# Reshaping a minibinder against a Gfo/Idh/MocA family protein

The target, a Gfo/Idh/MocA family protein from Gammaproteobacteria (possibly one domain of it): MKKVAVIGLGNIATRHRHNLKKLFPGIIVFSMSSSERVLSELVSDCDGYLANVDAIIQEQVDFVIVASPATYHLRHSEKLLAAGIPTFIEKPVTASFDDAKKLHEIAERHATPVAIGYY

The starting 86-residue minibinder: GYYRDLVFHAPEEDRELLRDFFKIALLANPPDPDAPDDPEELLEYLGIDPEALLRPPEDEDSPFPGVREYIFRREGNRWVLAARRN

The two are predicted to dock like this:
């Protein structure tokens, strides 16, 4: 049974949760606020909240979708990639070229699968 | 918004995961409003065989020495493998 996490609660994150439920019957979808806010009401297609990236790693999810604002992408992804957790990073990959380079280097170093969408 | 390029960086043994990420990317950013929202119907609508897209290039003789990077680029209403790097 797949367990995954979607970081972010905006429109694109909502679309990802919906699509995950369609792609993988019985999937467990956790969500995390981009700024790690404590949440009470579950959003649609969400089975529960995880407080931060360390909690996502401890949950041993099968992969993570990072759909937070781009300024958070390095912050949200670097620990995931270093922990060997496959990560899909929404466009734009980061707010800066240097951050994107760092993410690629971490993924390569740890042989962690990563997918990145570009304009 | 839609993707122009999808870059996958993964060990070759994770091809099922690459297929899943490709489906996730396409469903998140459908090419037009009439595109189906079912993954298999969407691939048929686009004329994509995901197994062919994830197949290594013919000039590839690589064993499985390390991480591979696959760059898929949108050209019109199709996705093509534009580059592959070790």
């Amino acid at each position: 049974m797949k367990k995954v996490a979607v970081i972010g609660l905006g429109n694109i994150a909502t679309r990802h949760r919906h699509n995950l439920k369609k792609l993988f019957p019985g999937i467990i979808v956790f969500s995390m606020s981009s700024s790690e806010r404590v949440l009470s009401e579950l959003v649609s297609d969400c089975d529960g909240y995880l407080a931060n990236v360390d909690a996502i790693i401890q949950e041993q999810v099968d992969f993570v979708i990072v759909a937070s604002p781009a300024t958070y992408h390095l912050r949200h992804s670097e620990k995931l990639l270093a922990a060997g957790i496959p990560t899909f990073i929404e466009k734009p990959v980061t707010a800066s070229f240097d951050d994107a380079k760092k993410l690629h280097e971490i993924a390569e170093r740890h042989a962690t699968p990563v997918a990145i969408g570009y304009y | 918004g839609y993707y122009r390029d999808l870059v996958f960086h993964a060990p070759e043994e994770d091809r099922e995961l690459l297929r899943d990420f490709f489906k996730i990317a396409l469903l998140a950013n459908p090419p037009d409003p009439d595109a189906p929202d079912d993954p298999e119907e969407l691939l048929e609508y686009l004329g994509i065989d995901p197994e062919a897209l994830l197949r290594p290039p013919e000039d590839e003789d690589s064993p499985f020495p390390g991480v591979r990077e696959y760059i898929f680029r949108r050209e019109g209403n199709r996705w093509v493998l534009a580059a592959r790097r070790n």

The binder's first strand pairs, backbone to backbone, with the target strand running from Val114 to Tyr118. Its first helix covers a hydrophobic patch that includes target Leu20, Phe63 and Phe88. All structures and outcomes here are computed; none comes from an assay.

Each round mutates the current lead, which is initially the starting design.

## The paired strand and its surroundings

Problem: Binder His9 packs against target Val114 and shares a backbone hydrogen bond with it, while binder Glu12 has no steady partner. What do His9Ser and Glu12Ser do?

Solution: Predicted binding hardly changes, and the lead stands. Ser9 loses the packing but keeps the hydrogen bond, suggesting that the histidine ring contributes little.

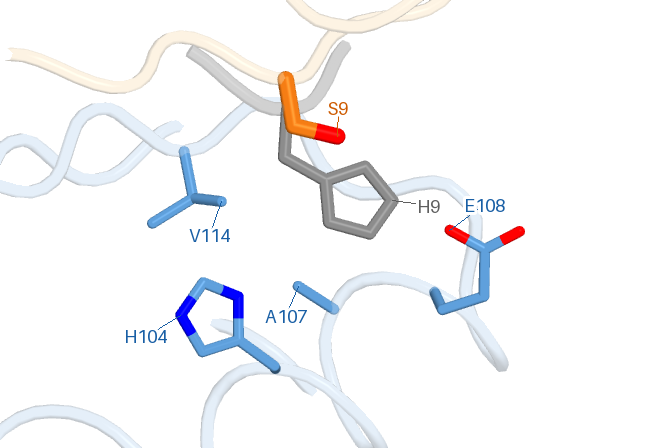
His9Ser beside target Glu108 and Val114, with the old side chain gray, the new one orange and target residues blue. Each close-up shows one of several predicted models, with close polar atoms joined by dashes; the text goes by what most predictions agree on, which may be fewer bonds.

Problem: Binder Arg4 pairs with the backbone of target Tyr118 and rests on Tyr119; binder Asp20 touches target Phe24. How do Arg4Leu and Asp20Lys fare?

Solution: Predicted binding is weaker, so both are dropped. The variant cannot be placed reliably on the target, leaving the cause unknown.

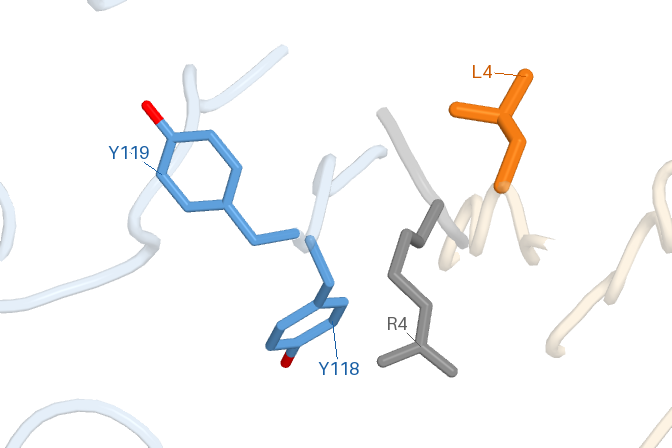
Arg4Leu near target Tyr118 and Tyr119, with the variant laid onto the earlier design's pose.

Problem: Binder His9 sits against target Val114, and binder Pro11 against target Ala111 and Pro113. What follows from His9Arg with Pro11Arg?

Solution: Predicted binding is stronger, and this becomes the current lead. Arg9 keeps the backbone bond, packs on target His104 and Val114, and forms a salt bridge with Glu108. Arg11 only grazes target Ala111. The charge pair may help, though neither mutation is tested alone.

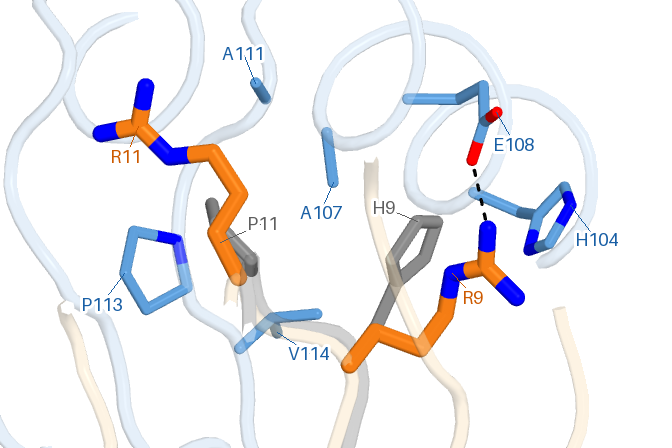
His9Arg and Pro11Arg near target Glu108, Ala111, Pro113 and Val114.

Problem: Binder Tyr3 hydrogen-bonds to target Glu90 and packs on Lys91 and Gly117. Binder Arg4 and Asp5 pair with target Tyr118, and Arg4 also touches Tyr119. What about Tyr3Leu, Arg4Gly and Asp5Thr?

Solution: The trio gives stronger predicted binding and joins the lead. Leu3 keeps the packing without the hydrogen bond, Gly4 keeps only its backbone bond, and Thr5 adds packing on target Tyr118. Threonine's branched side chain suits strands and may steady the pairing.

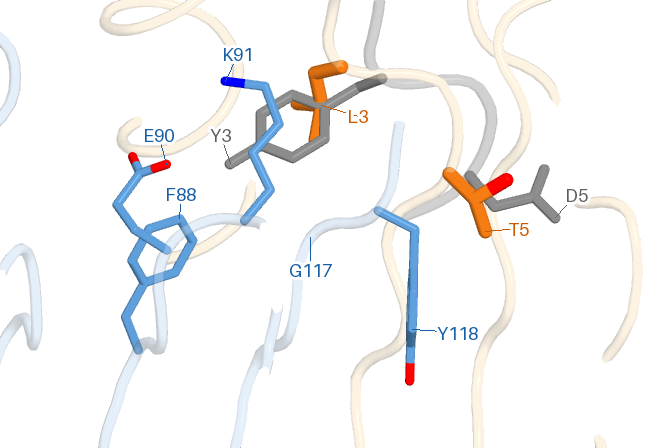
Tyr3Leu and Asp5Thr beside target Glu90, Lys91, Gly117 and Tyr118.

Problem: Binder Thr5 bonds to and packs on target Tyr118; binder Asp59 has no lasting target contact. Where do Thr5Arg and Asp59Pro take us?

Solution: They weaken predicted binding and are discarded. Arg5 retains both interactions, and binder Asn29 gains target Tyr119, but binder Leu3, Ala10 and Val67 each lose a contact. The binder may sit less snugly, through either mutation.

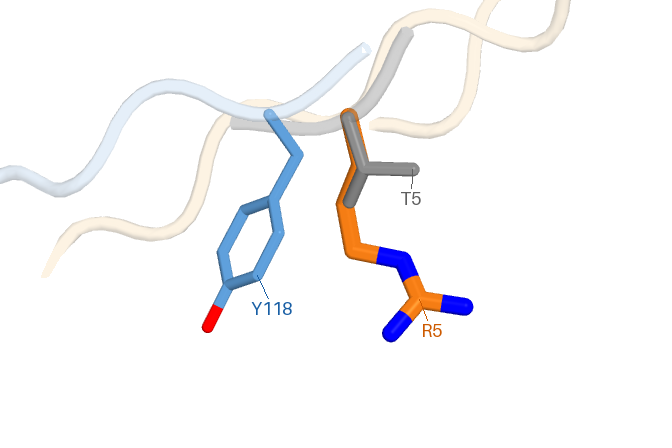
Thr5Arg against target Tyr118.

Problem: Binder Thr5 holds target Tyr118, and binder Ala10 rests on target Pro113. What is the effect of Thr5Ser and Ala10Asp?

Solution: Predicted binding is much weaker; the lead stays. Ser5 bonds to the backbone of target Ile116 instead, binder Val7 loses that bond, and Asp10 has no steady partner. The strand appears to slip out of register, perhaps because serine favors strands less or aspartate suits the nonpolar site poorly.

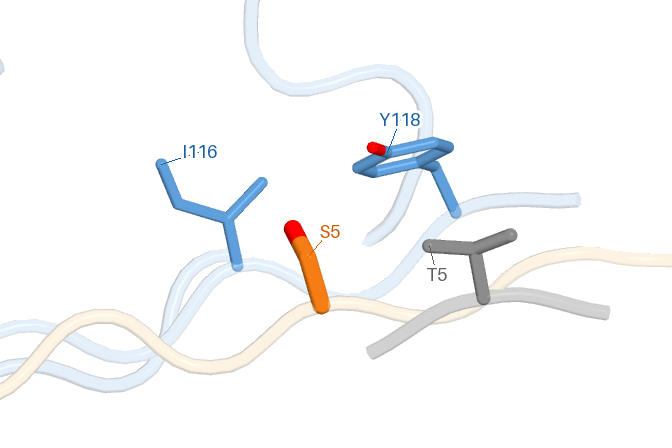
Thr5Ser near target Ile116 and Tyr118, with the old binder laid onto the new pose.

Problem: Binder Gly4 offers target Tyr118 only its backbone, while binder Arg9 engages target Glu108 and Val114. What happens with Gly4Gln and Arg9Ile?

Solution: Predicted binding is about level, so the lead is unchanged. Both backbone bonds survive, Gln4 touches target Tyr119, and Ile9 packs on target His104, Ala107 and Val114. This packing may offset the lost salt bridge.

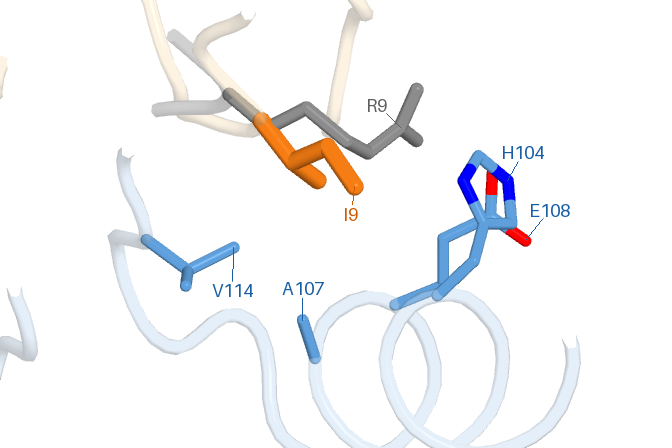
Arg9Ile among target His104, Ala107, Glu108 and Val114.

## The helix face and nearby positions

Problem: Binder Leu6 brushes target Ile116 and Gly117. Binder Phe21 nestles among target Phe63, Pro86, Thr87, Phe88 and Ala115. How do Leu6Val and Phe21Leu perform?

Solution: Much weaker predicted binding rules them out. Leu21 reaches only target Phe63 and Ala115, Val6 skims Ile116, and binder Gly4 loses its backbone bond. Leucine probably underfills the pocket, although Leu6Val may contribute.

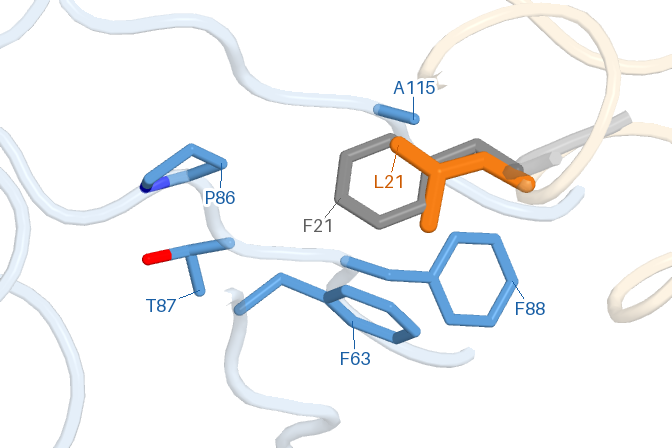
Phe21Leu among target Phe63, Pro86, Thr87, Phe88 and Ala115.

Problem: Binder Leu3 lies on target Lys91 and Gly117, and binder Lys23 on target Leu23. Do Leu3Met and Lys23Ile matter?

Solution: Predicted binding holds roughly steady, and the lead is retained. Met3 only brushes target Tyr118, while Ile23 still meets target Leu23. The packing of binder Leu3 thus seems dispensable here.

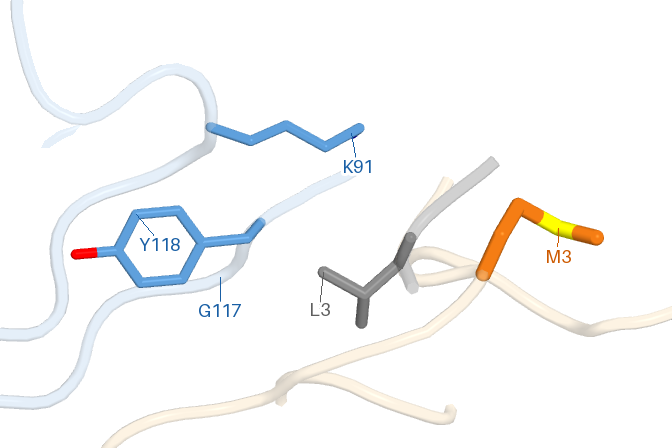
Leu3Met near target Lys91, Gly117 and Tyr118.

Problem: Binder Phe21 fills its pocket, binder Lys23 touches target Leu23, and the backbone of binder Asp37 bonds to target Lys22. What comes of Phe21Tyr, Lys23His and Asp37Gly?

Solution: Predicted binding turns much weaker, and none is kept. Tyr21 packs only on target Phe88 and Ala115, His23 scarcely reaches Leu23, and Gly37 loses its contact. A hydroxyl may suit the hydrophobic pocket poorly, but all three sites suffer.

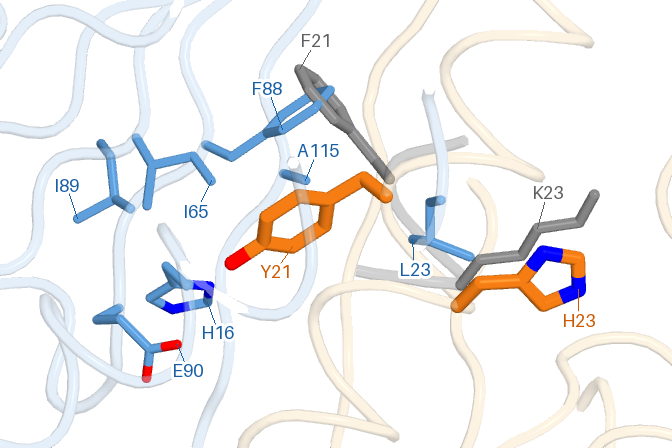
Phe21Tyr and Lys23His near target Leu23, Phe88 and Ala115.

Problem: Binder Val7 pairs with target Ile116 and packs on Tyr118; binder Ala28 lies lightly against the target helix around Arg15. What do Val7Phe and Ala28Gln bring?

Solution: Predicted binding is weaker, so the lead remains. Phe7 adds packing on target His104 and Ile116, and Gln28 hydrogen-bonds to target His16 and the Ile12 backbone. However, binder Leu27 loses its bond to target Asn19, and binder Val67 leaves target Ala111. The added bulk may displace existing contacts.

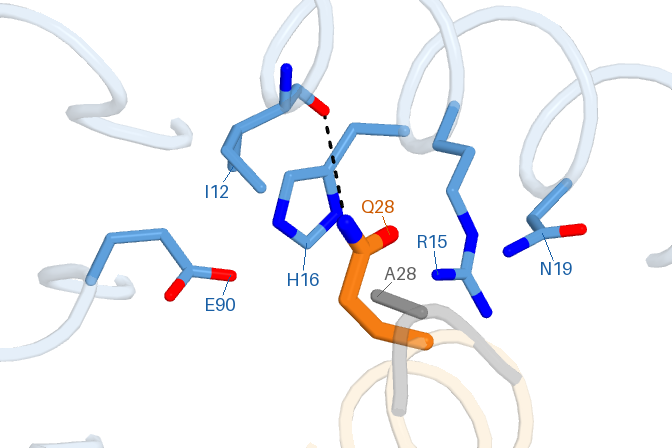
Ala28Gln beside target Ile12, Arg15, His16 and Asn19.

Problem: Binder Gly4 pairs with target Tyr118, and binder Ala25 faces target Phe88. How does the site respond to Gly4Trp and Ala25Trp?

Solution: The pair is set aside, with weaker predicted binding. Trp4 loses the backbone bond, Trp25 gains no new partner, and binder Leu3, Ala10 and Val67 shed contacts. One or both rings may be too large.

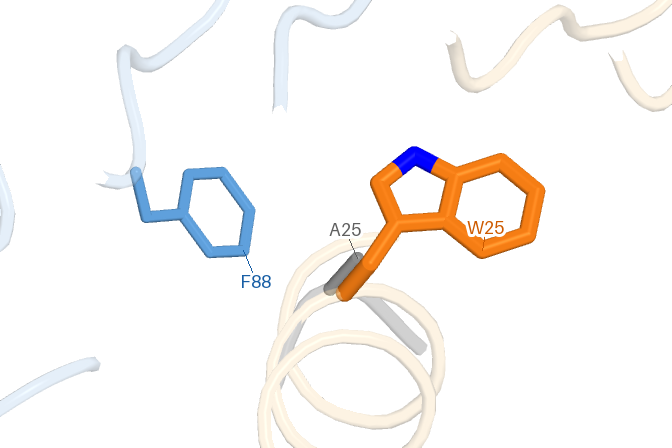
Ala25Trp against target Phe88.

## Across strand and helix

Problem: Binder Gly1 grazes target Lys91 and Tyr119, binder Thr5 holds target Tyr118, and binder Ala10 meets target Pro113. What results from Gly1Glu, Thr5Val and Ala10Tyr?

Solution: Predicted binding is far weaker, and the lead stands. Glu1 and Tyr10 find no steady partner, while Val5 and Val7 lose their backbone bonds. Valine normally suits strands, so crowding at position 10 is a plausible cause, though not an isolated one.

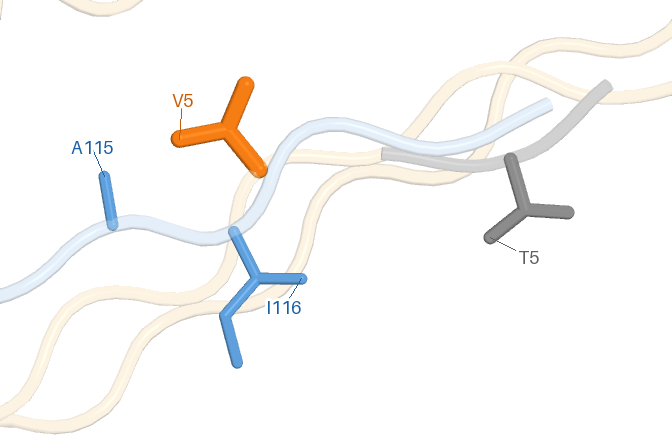
Thr5Val near target Ala115 and Ile116, with the old binder laid onto the new pose.

Problem: Binder Leu3 touches target Lys91 and Gly117, binder Arg9 target Glu108 and Val114, and binder Lys23 target Leu23. What about Leu3Arg, Arg9Phe and Lys23Glu?

Solution: These make predicted binding much weaker and are left behind. Arg3 loses its packing, Phe9 trades the salt bridge for target Ala111, and Glu23 still touches Leu23. Similar losses were tolerated earlier, so the contacts do not explain so large a drop.

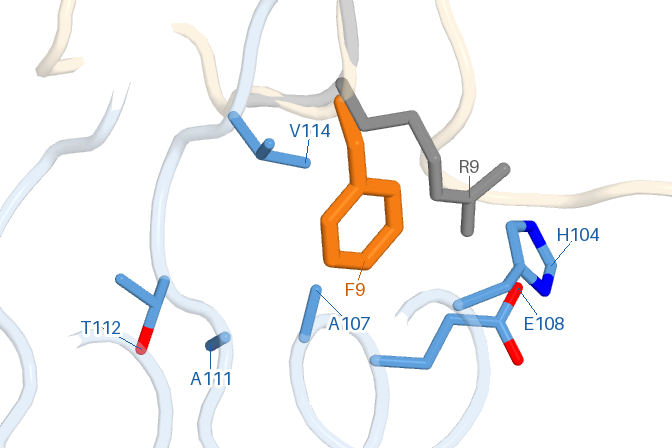
Arg9Phe near target Glu108, Ala111 and Val114.

Problem: Binder Leu3 rests on target Lys91 and Gly117, and binder Phe21 occupies the pocket by target Phe88. How do Leu3Ala and Phe21Tyr fare together?

Solution: Again predicted binding is far weaker, and neither is adopted. Tyr21 keeps the pocket contacts and hydrogen-bonds to the backbone of target Pro86 and Thr87. Binder Tyr2 takes over from Ala3, but binder Gly4 loses its backbone bond. The new bonds may not repay burial of the hydroxyl, or the loosened strand may be responsible.

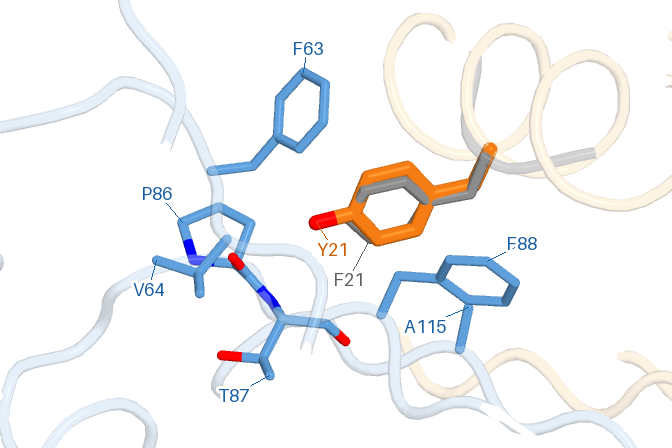
Phe21Tyr among target Phe63, Pro86, Thr87, Phe88 and Ala115.

Problem: Binder Phe8 packs on target Ala115, and binder Asp20 on target Phe24. What do Phe8Leu and Asp20Arg do?

Solution: Predicted binding is stronger, making this the current lead. Leu8 keeps its partner, and Arg20 reaches target Met1 as well as Phe24. Binder Arg9, Arg11 and Phe21 gain contacts, while binder Leu17 and Ile24 each lose one. Arginine's reach or leucine's smaller size may improve the fit. Charge alone is a doubtful explanation, given the earlier Asp20Lys variant.

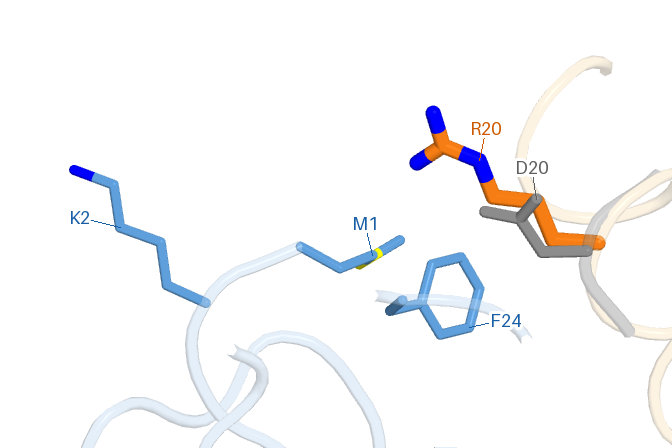
Asp20Arg beside target Met1, Lys2 and Phe24.

## The whole interface

The best design carries Tyr3Leu, Arg4Gly, Asp5Thr, Phe8Leu, His9Arg, Pro11Arg and Asp20Arg. Its interface is confidently modelled, and its predicted binding is much stronger than the start's.

Its sequence: GYLGTLVLRAREEDRELLRRFFKIALLANPPDPDAPDDPEELLEYLGIDPEALLRPPEDEDSPFPGVREYIFRREGNRWVLAARRN

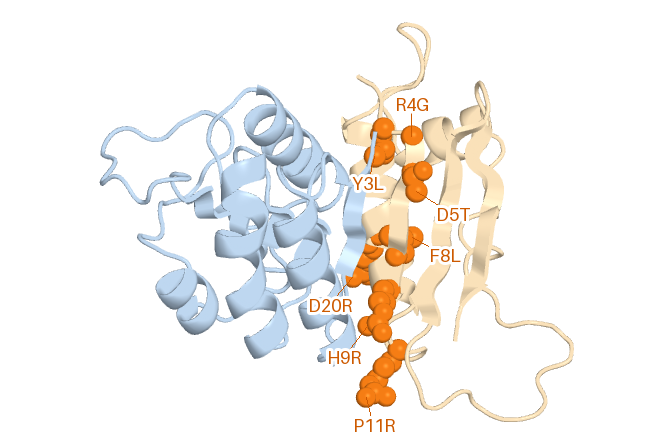
The final complex, with the target pale blue, the binder pale orange and side chains that differ from the start as orange spheres.

Because mutations always came in groups, individual preferences remain inferences. The predictions favor a strand held in register, with binder positions 4, 5, 7 and 9 bonded to the backbone of target Tyr118, Ile116 and Val114. They favor threonine at binder position 5, leucine at 8 and a small alanine at 10 against target Pro113. Position 9 takes arginine near target Glu108, though isoleucine appears tolerable, and position 3 takes leucine or methionine.

On the binder's helix, they favor phenylalanine in the pocket at 21, hydrophobic Ile24 beside it, arginine at 20 and small residues at 25 and 28. They argue against replacing Phe21 or Ala10, against tryptophan at 4 and 25 together, and against adding contacts at the expense of existing backbone hydrogen bonds.